Designing a minibinder for a Pseudoalteromonas UPF0033 protein

A phenylalanine sits on the face of a target helix, with a proline and a valine beside it and lysines farther along. The target is a UPF0033 domain-containing protein from Pseudoalteromonas, possibly just one domain of it, and the binder has 94 residues.

Target sequence: MLSAKQGNVNIMVEVDLRSLRCPQQFVQFKLALKRAQGDHRRLLLLLNTNTQEFTDIERYLKKQGLSYALQRQPSFYRLIVEI

Starting binder: PSVTITINGKSIEISEDEELTERSIKNRIKDIVAGEGFNPNVQAQAESEEERRLIRRIMRLIQRLLMNFDDDEEDDDVEEALITLFLALWRAVN

Predicted structure:
């Protein structure tokens, strides 16, 4: 009838990119995105506070038509990508 | 100057004399993926500053390819190969 809600112990692929800079940061983002898409899970990125360094990530997500939310934390950003 | 990249136990050579563009790199990767299959065990080594500069050029081209990659129309195996190659090159210069 109503589908049972599935077990969702780990519903996000979490990747910490705070210590990385471009170009490695972008490549690690792409790898994480492929993993999340393959697992049909949302992607959570941890990004440093320098928003100019992850502009390429946002541009790519918009180009691909992927929805995302950016959440400011005290010392970093959370970027959540819907898959 | 030239850099030798070993993929799946086979060596390919990329030299500064070649036309290094996003298209040429992509075409070489597509040929590797289509012909012999692609094993993610990719290795590269740089022994001179000239070789490191060439590797960094290739890495910038790969990043641009990945930024422009259209998931709907491009082969996922090619994308994985580009990522694997980038990471191997990164290790060779860092």
């Amino acid at each position: 009838m109503l589908s049972a809600k599935q077990g969702n112990v780990n519903i996000m692929v979490e990747v910490d990119l705070r210590s990385l800079r471009c170009p490695q940061q972008f490549v690690q983002f792409k790898l994480a995105l492929k993993r999340a898409q393959g697992d049909h899970r949302r992607l959570l990125l941890l990004l440093n506070t320098n928003t100019q360094e992850f502009t390429d990530i946002e541009r790519y997500l918009k180009k691909q038509g992927l929805s995302y939310a950016l959440q400011r934390q005290p010392s970093f950003y959370r970027l959540i990508v819907e898959i | 100057p030239s850099v030798t990249i070993t993929i799946n136990g086979k060596s390919i050579e990329i030299s500064e004399d070649e036309e290094l563009t996003e298209r040429s790199i992509k075409n070489r990767i597509k040929d590797i993926v289509a012909g012999e299959g692609f094993n993610p065990n990719v290795q590269a080594q740089a022994e001179s500053e000239e070789e490191r500069r060439l590797i960094r050029r290739i890495m910038r081209l790969i990043q641009r390819l990945l930024m422009n990659f259209d998931d709907d129309e491009e082969d996922d195996d090619v994308e994985e190969a580009l990522i694997t190659l980038f990471l191997a090159l990164w290790r060779a210069v860092n």

All structures here are generated by a model, and all effects on binding are predicted from them rather than measured.

At the start, binder helix 2 lies against target P23, F26 and D56, while helix 3 runs along the target from Q24 to K34. Each design is made from, and compared with, the best so far, called the reference. Its changes carry forward only if it becomes the new reference.

Design 1. Q63F in helix 2 and W in place of F in helix 3, written F86W, make the binder far more likely to bind, by the model. F63 keeps the glutamine's contacts with target P23 and F26 and adds V27. W86 covers target P23, Q24 and V27, as the phenylalanine does. The larger side chains probably bury this nonpolar patch better, though their contributions cannot be separated. This becomes the reference.

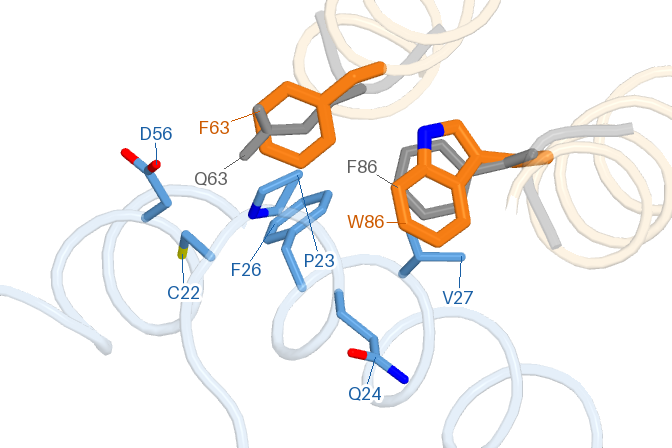
Q63F and F86W near target P23, Q24, F26 and V27, with old side chains gray, new ones orange and target residues blue. Throughout, dashed lines are the polar contacts of just the one model drawn; only those that persist from model to model count as bonds in the text.

Design 2. F63M, L66M, D70F and W90Y together rank lower. M63 no longer reaches target V27. M66 gains a backbone hydrogen bond to target K30, F70 rests on target Q64, and Y90 adds a hydrogen bond to target Q24. Losing the ring at 63 may outweigh these gains.

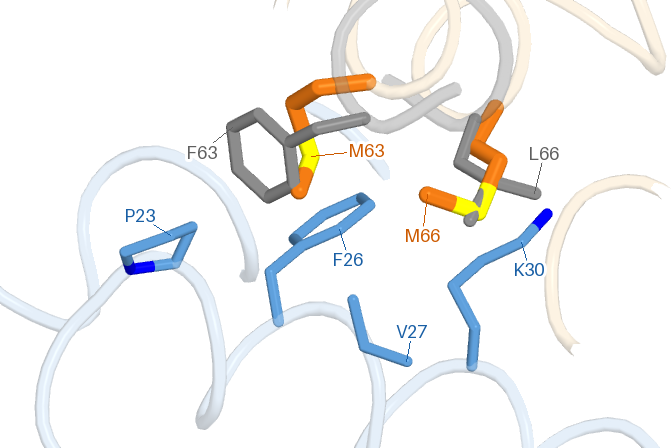
F63M and L66M beside target P23, F26, V27 and K30.

Design 3. N68W and F69Y, where helix 2 runs into a loop, leave the ranking about level. W68 turns a faint contact with target K63 into a backbone hydrogen bond, while either ring at 69 only grazes the target. Extra bulk at this edge seems to add little.

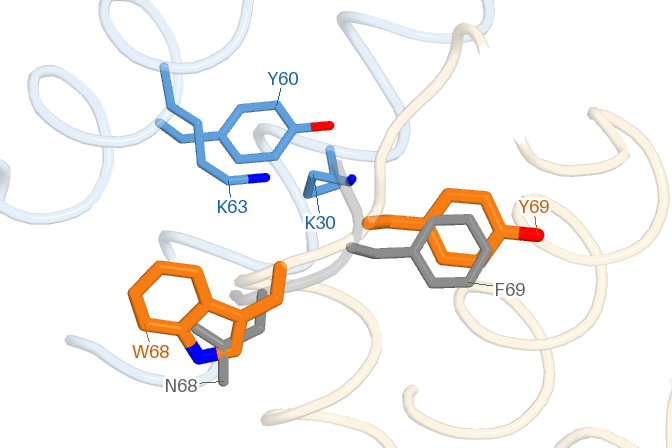
N68W and F69Y near target K30, Y60 and K63.

Design 4. With L66V in helix 2 and E80P in helix 3, the binder underperforms badly in silico. L66 lightly touches target F26, V27, K30 and Y60, whereas V66 sits against F26 and makes a backbone hydrogen bond to K30. P80 gives up a slight contact with target K34, and binder E79 and I83 stop packing against target K30. Proline lacks a backbone amide hydrogen and may distort helix 3, although the valine could share the cost.

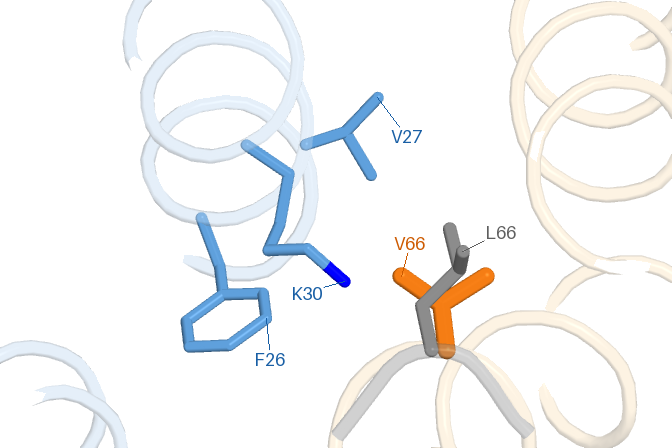
L66V beside target F26, V27 and K30.

Design 5. F63S alone ranks far lower. Serine keeps contact with target P23 but loses F26 and V27. Farther away, the salt bridge from binder D76 to target K34 disappears, as does the packing of binder I83 against target K30. A large side chain at 63 thus appears to help seat the whole interface.

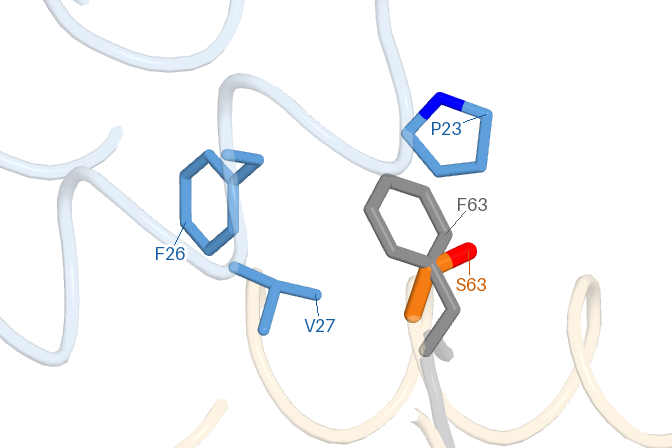
F63S facing target P23, F26 and V27.

Design 6. The helix 3 changes E79F and E80Y make binding less likely, by the model. E79 forms salt bridges with target K30 and K34. F79 lies against both lysines and target L31, which Y80 also contacts, but neither ring offers a charge. The new packing, even with a new salt bridge from binder D71 to target K34, apparently cannot replace the lost pairing.

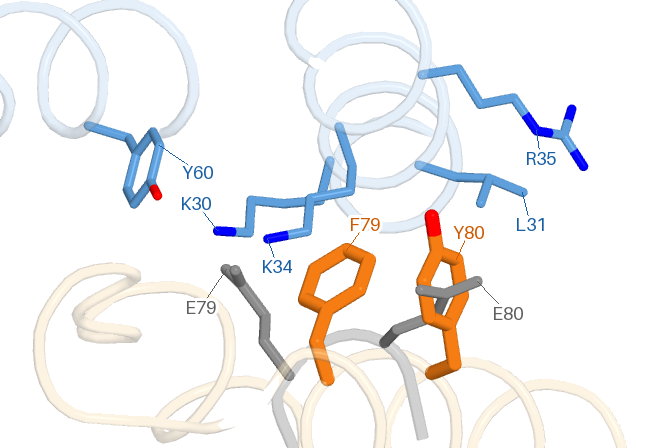
E79F and E80Y near target K30, L31, K34 and R35.

Design 7. Combining F69M, E80D, L87A and W90Y ranks much lower. D80 gains a salt bridge to target K34, Y90 hydrogen-bonds to target Q24, and position 69 stays marginal. However, A87 loses the leucine's contact with target V27, and binder E79 and I83 no longer pack against target K30. A gap beside V27 is one plausible cause.

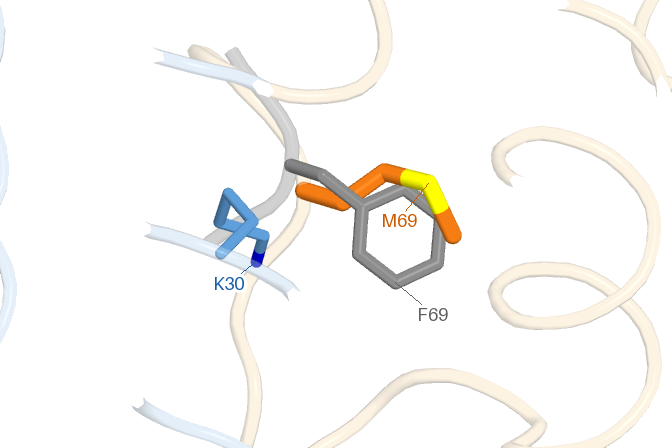
F69M near target K30.

Design 8. D70V, in the loop after helix 2, performs about the same in silico. Aspartate and valine both just brush target Q64, so the charge here seems dispensable. A hydrogen bond from binder N68 to target K63 appears without evident benefit.

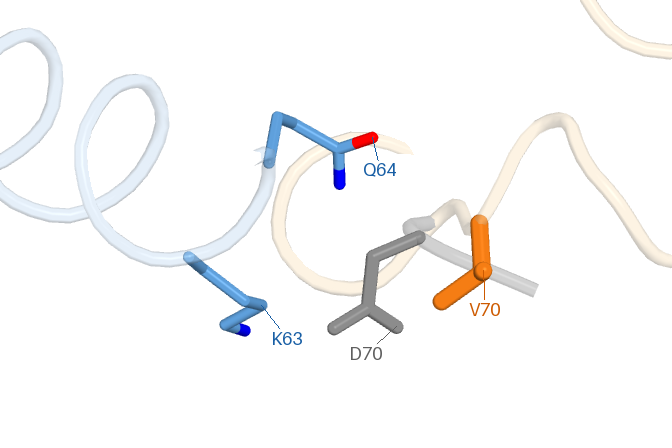
D70V beside target K63 and Q64.

Design 9. L66K is far less likely to bind, by the model. The variant cannot be placed reliably on the target, so its contacts are unknown. Lysine at this position would put a positive charge near the target's nonpolar F26 and V27 and its positive K30. Even a lightly touching residue, it seems, must suit its surroundings.

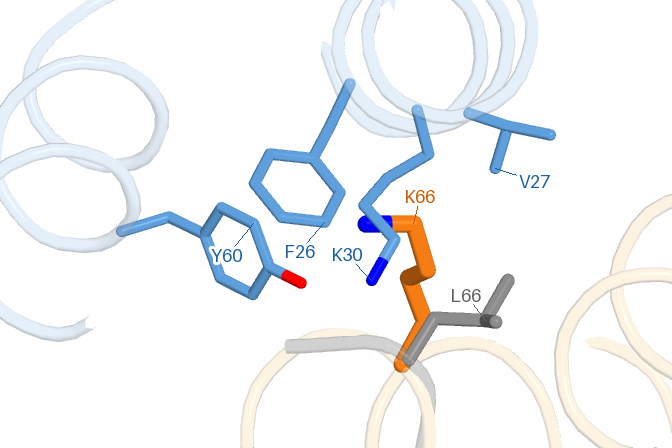
L66K laid onto the reference pose, near target F26, V27, K30 and Y60.

Design 10. The ranking barely moves with M67L in helix 2. Leucine lies against target F26 and D56 just as methionine does, suggesting that either medium-sized nonpolar side chain fills the space.

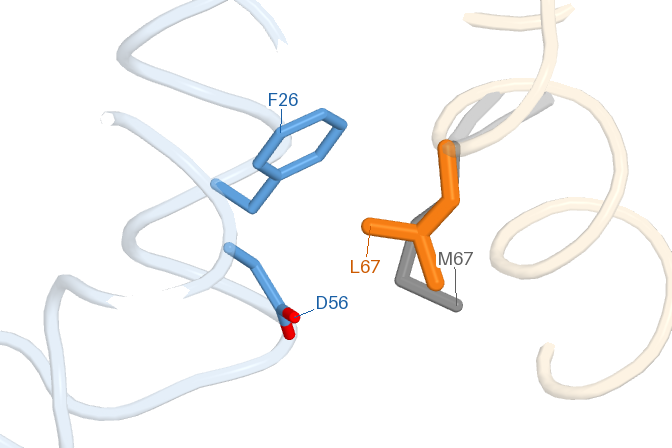
M67L beside target F26 and D56.

Design 11. F63M with D70P underperforms in silico. Methionine again holds target P23 and F26 but misses V27, and proline drops the loop's light touch on target Q64. The parallel with design 2 points to position 63, though a stiffer loop may contribute.

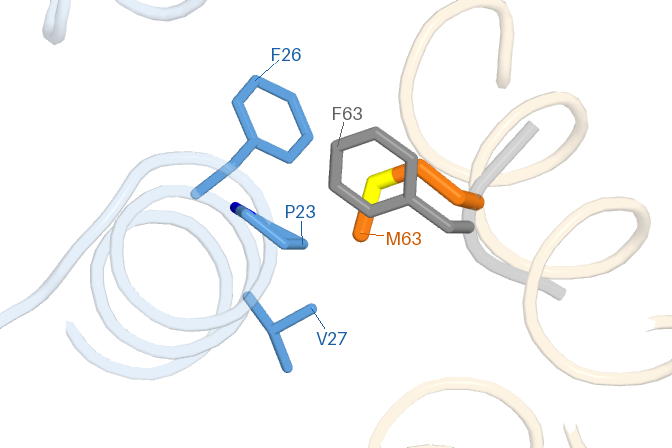
F63M facing target P23, F26 and V27.

Design 12. L20V and E74D in loops, N27D in helix 1 and I62L in helix 2 together rank lower. None of these positions has a lasting contact with the target before or after, so the contacts do not explain the result.

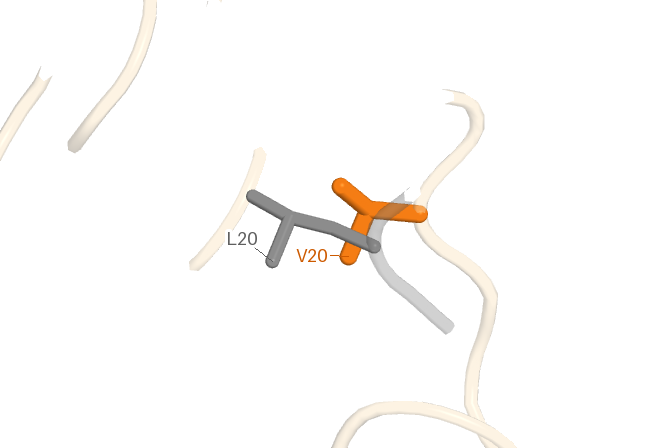
L20V, with no target residue close enough to draw.

Design 13. T84Y in helix 3 outperforms the reference in silico. Threonine makes no stable contact, whereas tyrosine reaches target L31 and hydrogen-bonds to target R35. A ring tipped with a hydroxyl seems well matched to a leucine with an arginine beside it. This becomes the reference.

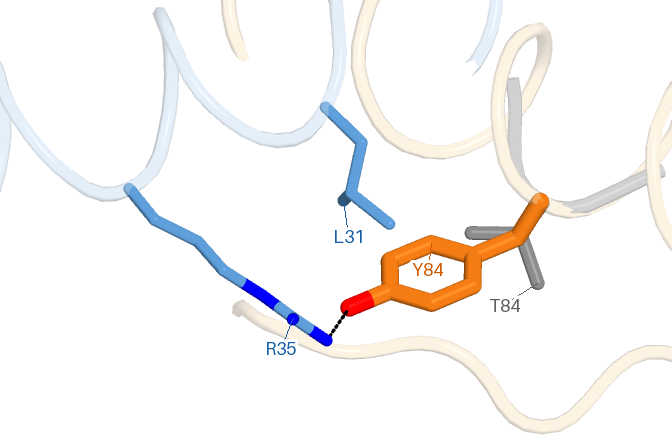
T84Y beside target L31 and R35.

Design 14. With F63M, D71S, E79Y and W90H, the design ranks far lower. The model finds no dependable arrangement for the complex, leaving only the old contacts as a guide. The changes remove the ring over target P23, F26 and V27, the charge paired with target K30 and K34, the tryptophan on target Q24 and an aspartate near target Y60. Several losses may add up.

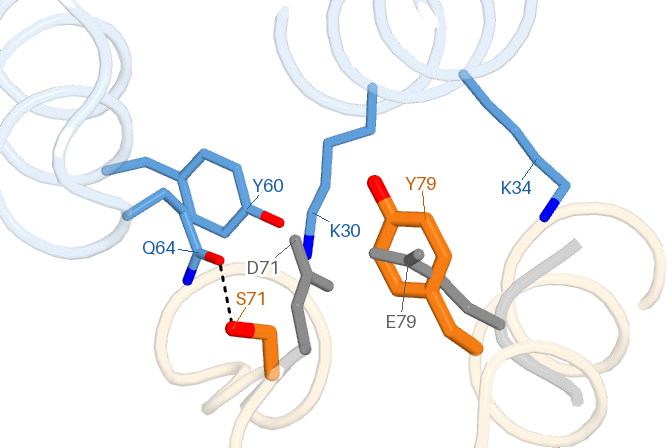
E79Y and D71S near target K30, K34, Y60 and Q64.

Design 15. L61V in helix 2 is about as likely to bind as the reference, by the model. Neither side chain engages the target, which fits the unchanged outcome.

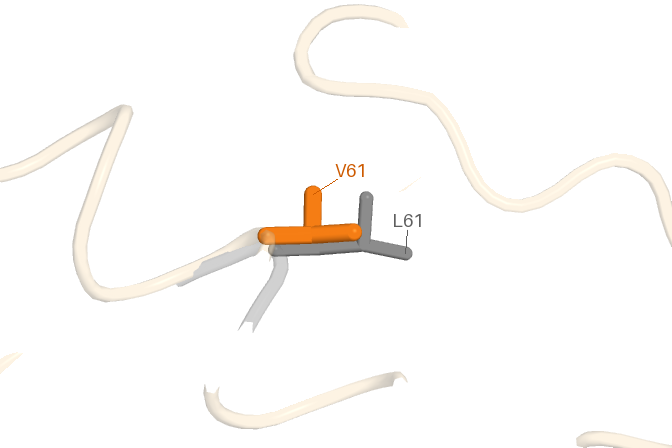
L61V, with no target residue near enough to show.

Design 16. P40G, L61V, F63Y and D76S together rank higher. Y63 keeps the ring on target P23, F26 and V27 and adds a hydrogen bond to target D56. In helix 3, S76 trades a salt bridge with target K34 for hydrogen bonds, including one through the backbone, while binder L66 loses a backbone hydrogen bond to target K30. Positions 40 and 61 stay off the interface, and L61V alone is neutral, so Y63 and S76 are the likelier contributors. All four changes enter the new reference.

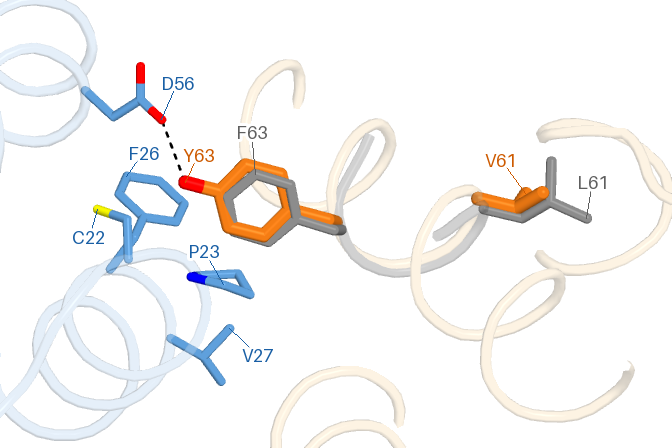
F63Y and L61V, shown with target P23, F26, V27 and D56.

Design 17. The set F69Y, E79F, E80R and Y84A underperforms by a wide margin in silico. F79 touches target K30 and K34 without the salt bridges, R80 leaves K34, and A84 loses target L31 and R35. Y69 exchanges a backbone hydrogen bond to target Q64 for packing against target Y60. Helix 3 probably suffers from both lost packing and a poorer charge match.

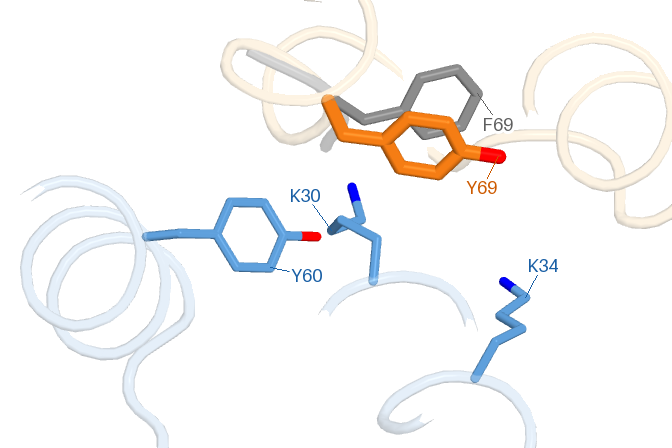
F69Y near target K30, K34 and Y60.

Design 18. Y63I, F69Y, S76V and I83V make binding much less likely, by the model. I63 loses target V27 and the hydrogen bond to target D56, Y69 loses the backbone bond to target Q64, and V76 lets go of target K34. V83 retains target L31 but not K30, and binder Y84 loses its bond to target R35. With losses along both helices, no single change can be blamed.

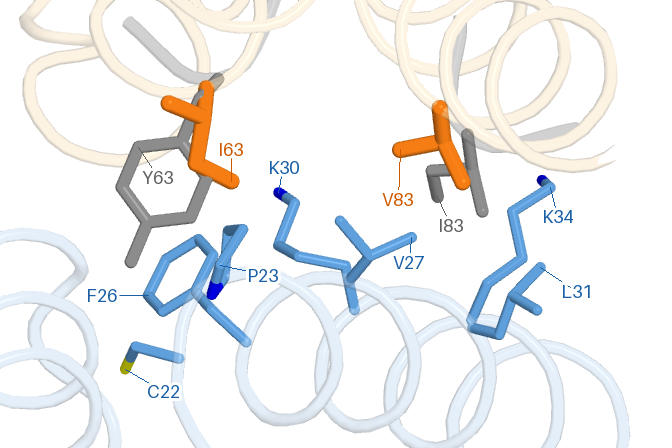
Y63I and I83V near target P23, F26, V27, K30 and L31.

The best overall is design 16, which ranks far higher than the start and has a confidently predicted interface. Relative to the start, it carries P40G, L61V, Q63Y, D76S, T84Y and F86W.

Final binder: PSVTITINGKSIEISEDEELTERSIKNRIKDIVAGEGFNGNVQAQAESEEERRLIRRIMRVIYRLLMNFDDDEEDSDVEEALIYLWLALWRAVN

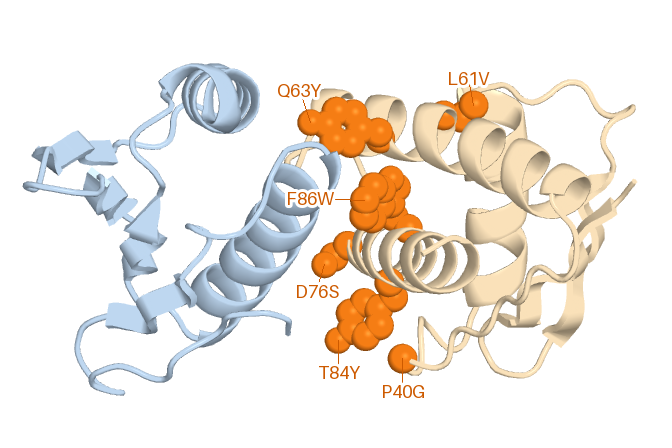
The final complex, with the target pale blue, the binder pale orange and side chains that differ from the start as orange spheres.

The predictions favor, first, aromatic cover for the target's P23, F26 and V27. Binder position 63 does best with phenylalanine or with tyrosine, which can also reach target D56. Binder W86, L87, L66 and either methionine or leucine at 67 complete this nonpolar surface, with W90 against target Q24.

They also favor a mixed surface opposite target K30, L31, K34 and R35. On the binder, that means glutamate at 79 for the lysines, a polar side chain at 76, isoleucine at 83, and tyrosine at 84 to span the leucine and arginine.

The clearest things to avoid are a small polar residue at binder position 63 and lysine at 66. Combined changes also argue, less directly, against aliphatic residues at 63, aromatic residues at 79, proline in helix 3 and trimming 83, 84 or 87. Binder positions 61 and 68 to 70 tolerate some substitutions, but show no predicted gain when changed apart from the rest.